The target is deoxycytidine triphosphate deaminase from Alphaproteobacteria.

Target sequence: MMHGVLPDSALRAMIARGEIAAARPVTPEQIQPASLDLRLGEVAYRIRASFLAGRGQRVETKLSDFEMHRMRLSEGAVLEKGCVYLVPLMERLALPAGLTAVSNAKSSTGRLDLLTRVITDDGTEFDRIPEGYTGPLYAEICPRSFSVLVRPGMRLNQIRFRAGQAALSDPELKALHAAEPLVSGIGHGGAVIDHGLGFSVDLRPAEGDLVGYRAKPHAGVVDLDRIAHYPASDFWEEVRTREGRIILDPGAFYILVSREAVVIPPDFAAEMAPYLAMVGEFRVHYAGFFDPGFGHGAAGGEGSRGVLEVRCHEAPFVLEHGQVVGRLVYERMAGRPERLYGAGIASNYQGQGLKLAKHFRAG

Starting binder sequence: SIEERIEKVLKEKGLDDEEVIKDILRYIDDNGLGDSLKDMFEKMLKMADSFEEVKEVIKDFFDNLKNVSEEAFEKLMKKIDEL

Co-folded model of the target and the binder:
Amino acid sequence: MMHGVLPDSALRAMIARGEIAAARPVTPEQIQPASLDLRLGEVAYRIRASFLAGRGQRVETKLSDFEMHRMRLSEGAVLEKGCVYLVPLMERLALPAGLTAVSNAKSSTGRLDLLTRVITDDGTEFDRIPEGYTGPLYAEICPRSFSVLVRPGMRLNQIRFRAGQAALSDPELKALHAAEPLVSGIGHGGAVIDHGLGFSVDLRPAEGDLVGYRAKPHAGVVDLDRIAHYPASDFWEEVRTREGRIILDPGAFYILVSREAVVIPPDFAAEMAPYLAMVGEFRVHYAGFFDPGFGHGAAGGEGSRGVLEVRCHEAPFVLEHGQVVGRLVYERMAGRPERLYGAGIASNYQGQGLKLAKHFRAG
Amino acid sequence: SIEERIEKVLKEKGLDDEEVIKDILRYIDDNGLGDSLKDMFEKMLKMADSFEEVKEVIKDFFDNLKNVSEEAFEKLMKKIDEL
Repeated sequence: MMHGVLPDSALRAMIARGEIAAARPVTPEQIQPASLDLRLGEVAYRIRASFLAGRGQRVETKLSDFEMHRMRLSEGAVLEKGCVYLVPLMERLALPAGLTAVSNAKSSTGRLDLLTRVITDDGTEFDRIPEGYTGPLYAEICPRSFSVLVRPGMRLNQIRFRAGQAALSDPELKALHAAEPLVSGIGHGGAVIDHGLGFSVDLRPAEGDLVGYRAKPHAGVVDLDRIAHYPASDFWEEVRTREGRIILDPGAFYILVSREAVVIPPDFAAEMAPYLAMVGEFRVHYAGFFDPGFGHGAAGGEGSRGVLEVRCHEAPFVLEHGQVVGRLVYERMAGRPERLYGAGIASNYQGQGLKLAKHFRAG
Repeated sequence: SIEERIEKVLKEKGLDDEEVIKDILRYIDDNGLGDSLKDMFEKMLKMADSFEEVKEVIKDFFDNLKNVSEEAFEKLMKKIDEL
């Protein structure tokens, strides 16, 4: 197998070999161009604190120490804002040698400020699957802005598998950009390529002064199965500026948009690299996976802007137009995906600008 | 074709060993590289300013793509080092 991120056909082969198994058969809808969607199981555990199992330890052992109560999800259950839950996922792994795996929240999850991370037996890091791991998977979930109604089979997390090294160096990324422009909409100042592709905030929109949305602190419950159901104004405050800057409020969550309209060509995937604390008093991006074909011309666009999921920590911070808030790391695919983002896949976000999660409607 | 463009750039950049060119193109074909990845490789070659840089581009590109069969990779790298 070539080095790179495993595509949809490789995931199907892993499922057929039992390297990915599940309590209910994996459905075609879970299989994405460069990742597999993971499904909530039947039970949620309210836990006293976030935890990792640790080397040589099992999640179940720690769970017995920290469980406050448990809920069945079959009739729907509300996960309360500010509370931490652990949910066994339907999928389990038996990883072969030479594969690594990482997980991330899906973008629809991240846009709700729904913090979710995968943990495993023997695990020492969130969203990192131990090499050669054989065992169950668990989602830790903390709704941070809104309480949410969940049911079994809902897909909040995704997992991506890698063979060997996948990340492009800056020289490789520059060559790719020169061959197929990866960025548009930012003029001759050009793409910033420095340990990945720079991802900056747009606080000077071409029309009007709307630059983002801020989550309301006392909004109602979001049923994750409802599409275009909730008026956006019930959950979000509009953020507007004519000065090309905003002050992020401590503890608040924002949906903003990148200046860059980016393209992920068919033979590549991408991941938003965590931006280090040395930049400021905020955190960007809960959901960082970008699929092959994102913003690509085959899907009808000349790039798509990235939605930025921004949470301000404990001190206010001035965010200015064009400030780089993250880096997009491009990764080689280990094989060409059979399907690309947007083409033949139900996609909520292809060709987008500033946009709230799919659950909200204008008004 | 992209393969024809890659062959042309290799020759233009001073790689005149037909066996090595054939091996490079065979390695690309055997590994089923997609068009965007091949386009990137062509551009890396075009951006090289010297034959030494061309050799480095080839080695770096294939080092990042190596498969379970390192024997074929090592043989190709040895041939390139001898140029």

All structures here are computed models, and every effect on binding is a prediction that no experiment has checked.

The first mutant carries L65->Y in the binder's fourth helix and ranks about the same as the starting design. Leucine only grazes the target's M2, H3 and R332, whereas tyrosine rests against M2 and R332 and forms a hydrogen bond to R332. The binder's N64 also gains a main-chain hydrogen bond with target H3. The added contacts bring no predicted advantage, so the starting design remains the incumbent, the best design so far.

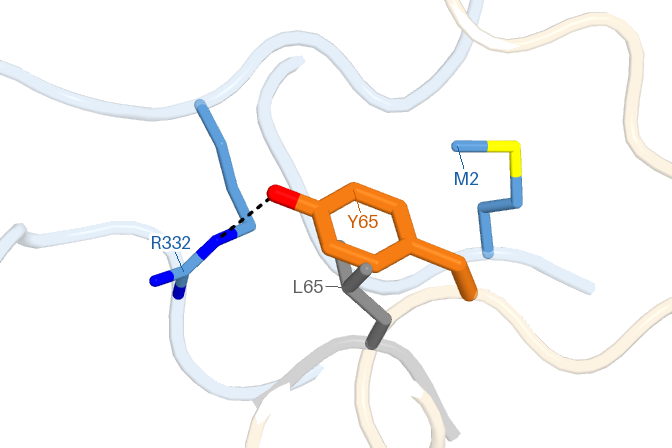
L65->Y is shown with the old side chain in gray, the new one in orange, and target residues M2 and R332 in blue. Throughout, dashed lines are the polar contacts of just the one model drawn; only those that persist from model to model count as bonds in the text.

Pairing S36->W in the binder's third helix with V68->G in a loop gives a mutant that ranks far worse, and neither replacement is kept. In the incumbent, S36 hydrogen-bonds to target E180, makes a backbone hydrogen bond to D267 and sits against D267 and F268, while V68 just brushes target M1. The mutant cannot be placed reliably on the target. A bulky tryptophan probably does not fit the serine's snug, partly polar site, but the effects of the two replacements cannot be separated.

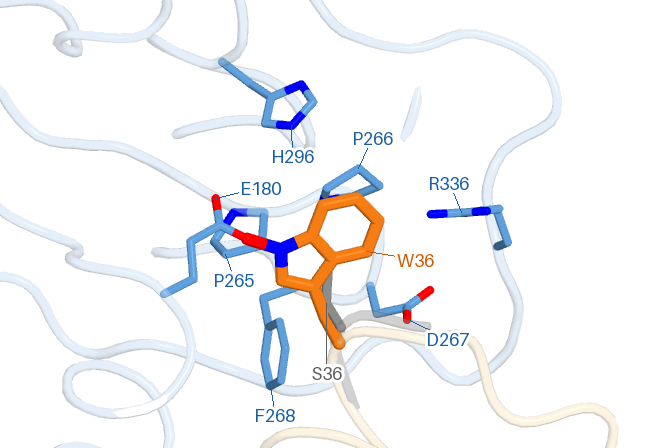
S36->W is shown with target residues including E180, P265, P266, D267 and F268.

With M44->L, further along the third helix, the ranking is essentially unchanged. Methionine and leucine both lie against the target's E172 and A175, which suggests that either hydrophobic side chain can cover this patch of target helix. The incumbent keeps M44.

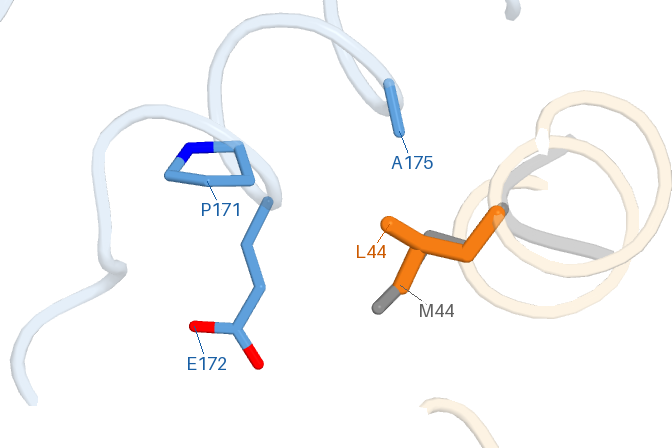
M44->L is shown beside target residues P171, E172 and A175.

The replacement K43->A, also in the third helix, ranks better. Lysine stretches across the target's A175, A178 and A179, whereas alanine reaches only A175. This alanine-rich surface offers nothing to pair with a positive charge, so a small nonpolar side chain may let the helices settle together more comfortably despite covering less surface. The mutant becomes the incumbent.

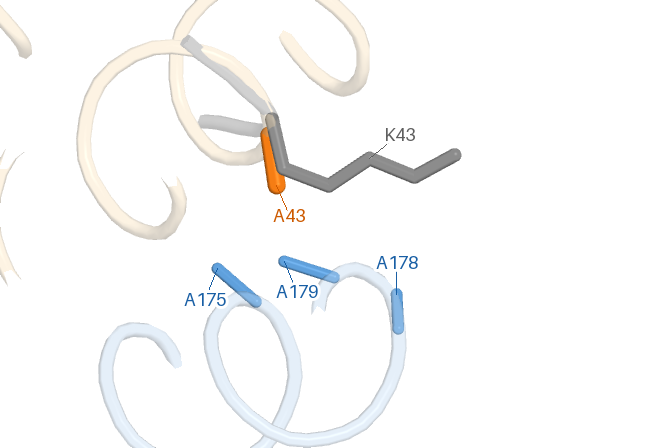
K43->A is shown facing target residues A175, A178 and A179.

One helical turn away, M47->A ranks worse than the new incumbent. Methionine leans on target A175, but alanine makes no lasting contact with the target. This position seems to need a longer side chain to span the gap, even though it faces the same target residue as position 43. M47 stays.

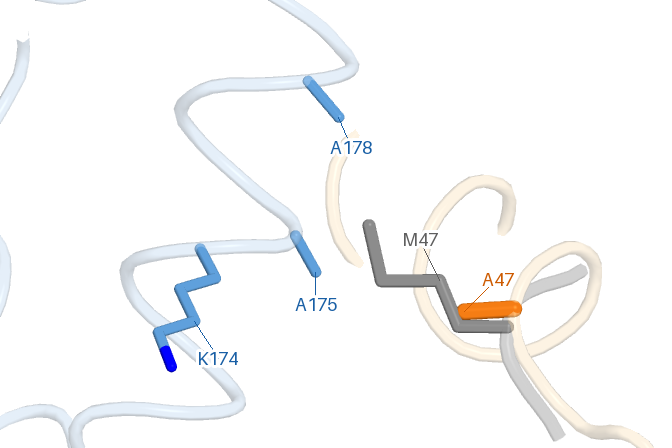
M47->A is shown near target residues K174, A175 and A178.

A mutant combining D35->L and A43->L, both in the third helix, ranks far worse. In the incumbent, D35 makes a backbone hydrogen bond to target D267, and A43 touches target A175. With both leucines present, the model finds no dependable binding arrangement, so there are no new contacts to compare. This mutant alone cannot show which replacement is responsible, and both are dropped.

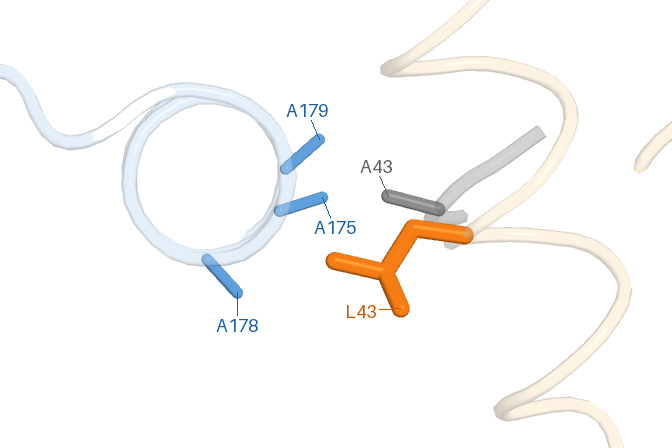
A43->L, one of the paired replacements, is shown with target residues A175, A178 and A179.

On its own, A43->L also ranks far worse. Alanine's contact with target A175 again gives way to an uncertain placement of the binder. This replacement is therefore enough to account for the paired result, and the effect of D35->L remains unknown. A plausible reading is that space at position 43 is tight: alanine fits, slender and flexible lysine can bend toward solvent, and branched leucine crowds the target helix. The incumbent retains A43.

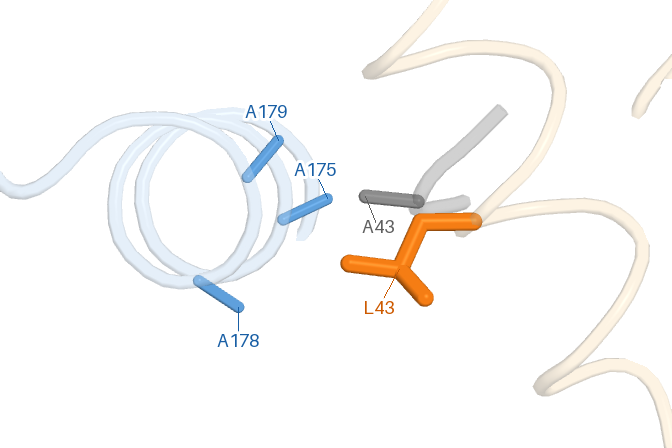
A43->L alone is shown against target residues A175, A178 and A179.

In the fourth helix, N64->Y yields a mutant that ranks far worse and is set aside. The incumbent's asparagine hydrogen-bonds to target E172, while the tyrosine version has no trustworthy modeled complex. The large aromatic ring may be hard to accommodate near the target's E172 and R332, although this result cannot distinguish crowding from loss of the hydrogen bond.

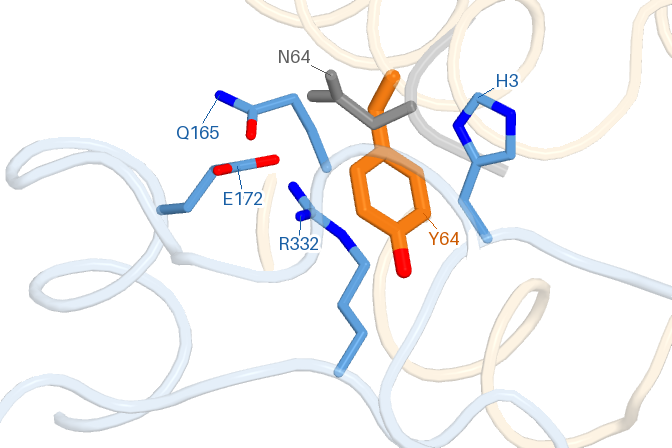
N64->Y is laid onto the incumbent's pose, with target residues H3, Q165, E172 and R332.

The mutant with K66->G, in the loop after the fourth helix, ranks better. K66 makes a backbone hydrogen bond to target H3, whereas glycine only skims that residue, and the binder's N67 also loses its contact with target M1. These losses do not explain the improvement. Glycine permits backbone shapes that other residues disfavor and might relax the loop, but that is conjecture. K66->G joins K43->A in the incumbent.

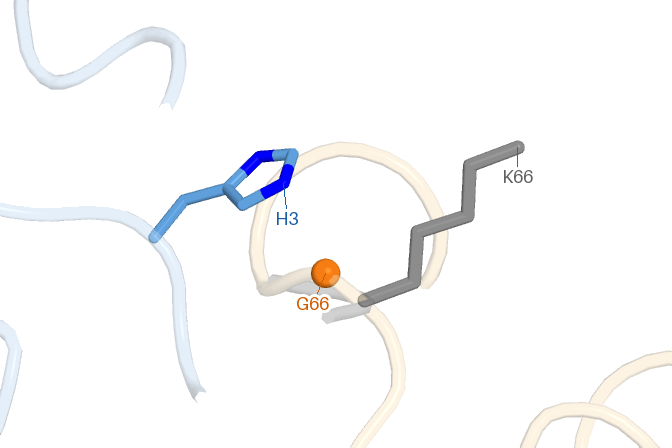
K66->G is shown next to target residue H3.

Back in the third helix, M40->I ranks worse. Methionine nestles among the target's L168, E172, A175, L176 and F268, and isoleucine keeps all of these except A175. The change also spreads: binder residues D35 and S36 lose their backbone hydrogen bonds to target D267, and S36 no longer rests on it. New contacts form from the binder's N31, D39 and M44 to the target's M2, A179 and P171, respectively. Isoleucine branches close to the backbone and may nudge the helix away from D267, at a cost the new contacts apparently do not repay. The incumbent stands.

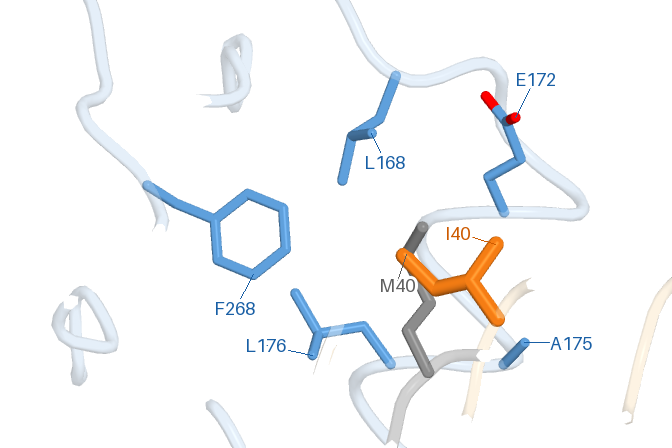
M40->I is shown among target residues L168, E172, A175, L176 and F268.

At the same position, M40->F ranks far worse. Where methionine fills the largely hydrophobic hollow between the target helix and F268, phenylalanine leaves the binder without a convincing docked position. Taken with the isoleucine result, this suggests that hydrophobicity is not enough and that the site suits a flexible, unbranched chain. M40 is retained.

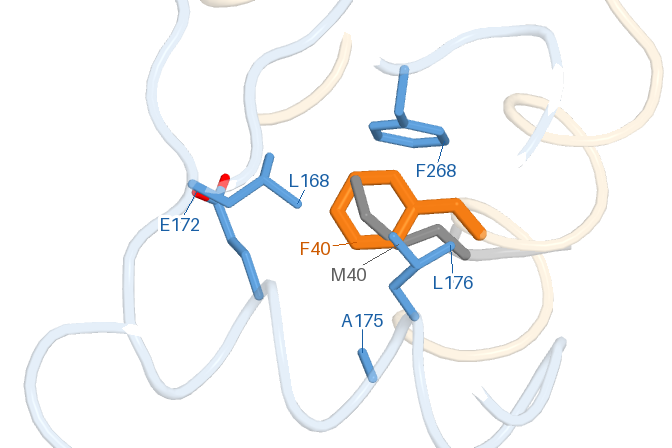
M40->F is shown with the surrounding target residues L168, E172, A175, L176 and F268.

The replacement N64->G, in the fourth helix, ranks about level with the incumbent and is not adopted. Asparagine's hydrogen bond to target E172 disappears, and glycine makes a backbone hydrogen bond to target R332 instead. The bond to E172 thus looks dispensable, or at least exchangeable, which makes bulk the likelier reason for the tyrosine result at this position.

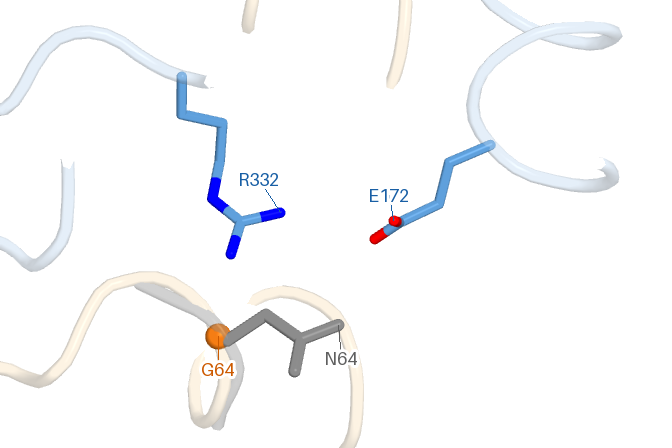
N64->G is shown with target residues E172 and R332.

When D39->K in the third helix is combined with D63->G in the fourth, the mutant ranks better. D39 holds a negative charge near the target's negatively charged E180, while lysine lies against E180 and forms a salt bridge with it. D63 has only a glancing contact with target H3, and glycine there has no persistent target contact. Turning repulsion into attraction is a chemically plausible explanation, but neither replacement is tested alone, so the gain belongs to the pair. Both enter the incumbent.

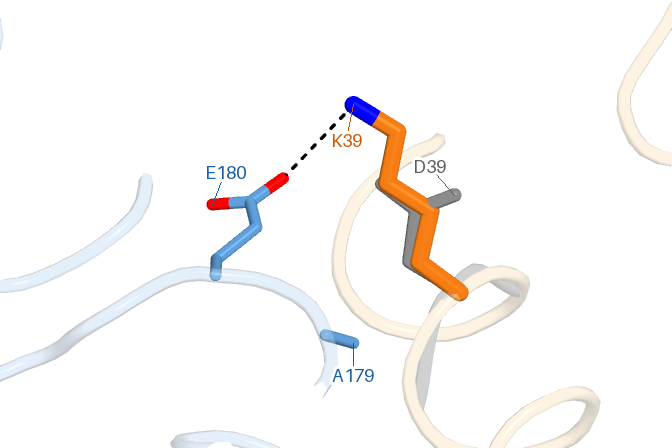
D39->K is shown alongside target residues A179 and E180.

The best design overall carries D39->K, K43->A, D63->G and K66->G. It ranks far better than the starting design, and its interface is predicted with confidence.

Final binder sequence: SIEERIEKVLKEKGLDDEEVIKDILRYIDDNGLGDSLKKMFEAMLKMADSFEEVKEVIKDFFGNLGNVSEEAFEKLMKKIDEL

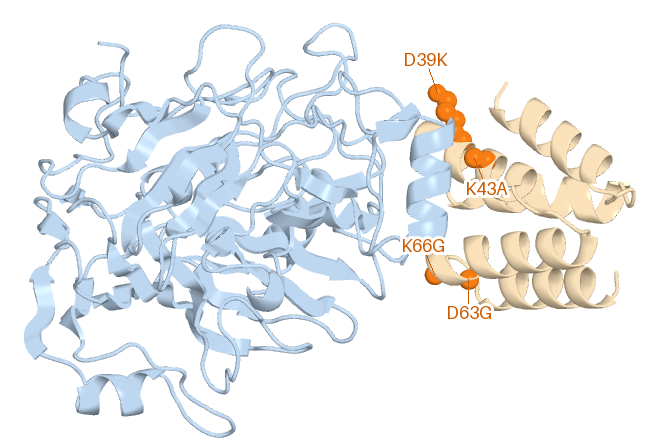
The whole final complex is shown with the target in pale blue, the binder in pale orange, and the side chains that differ from the start as orange spheres.

The predictions favor a binder whose third helix carries most of the interface. At one end, the binder's D35, S36 and L37 make backbone hydrogen bonds to target D267, with the small, polar S36 also bonding to target E180 and the hydrophobic L37 lying against target F268 and R332. In the middle, position 40 does best with a flexible methionine reaching the target's L168, L176 and F268. Around target A175, the preferred binder residues are a small alanine at 43, methionine or leucine at 44, and a side chain with methionine's reach at 47. A positive lysine at 39, opposite target E180, is favored in combination with glycine at 63.

Outside that helix, the binder's N31, L65 and V68 meet the target's M2 or H3. Binder position 64 accepts asparagine or glycine, 65 accepts leucine or tyrosine, and 66 does better with glycine than with lysine. The models argue against isoleucine or phenylalanine at 40, leucine at 43, alanine at 47, tyrosine at 64, and tryptophan at 36 together with glycine at 68. On this target, predicted binding appears to depend more on how well each side chain fits its site than on how much surface it touches.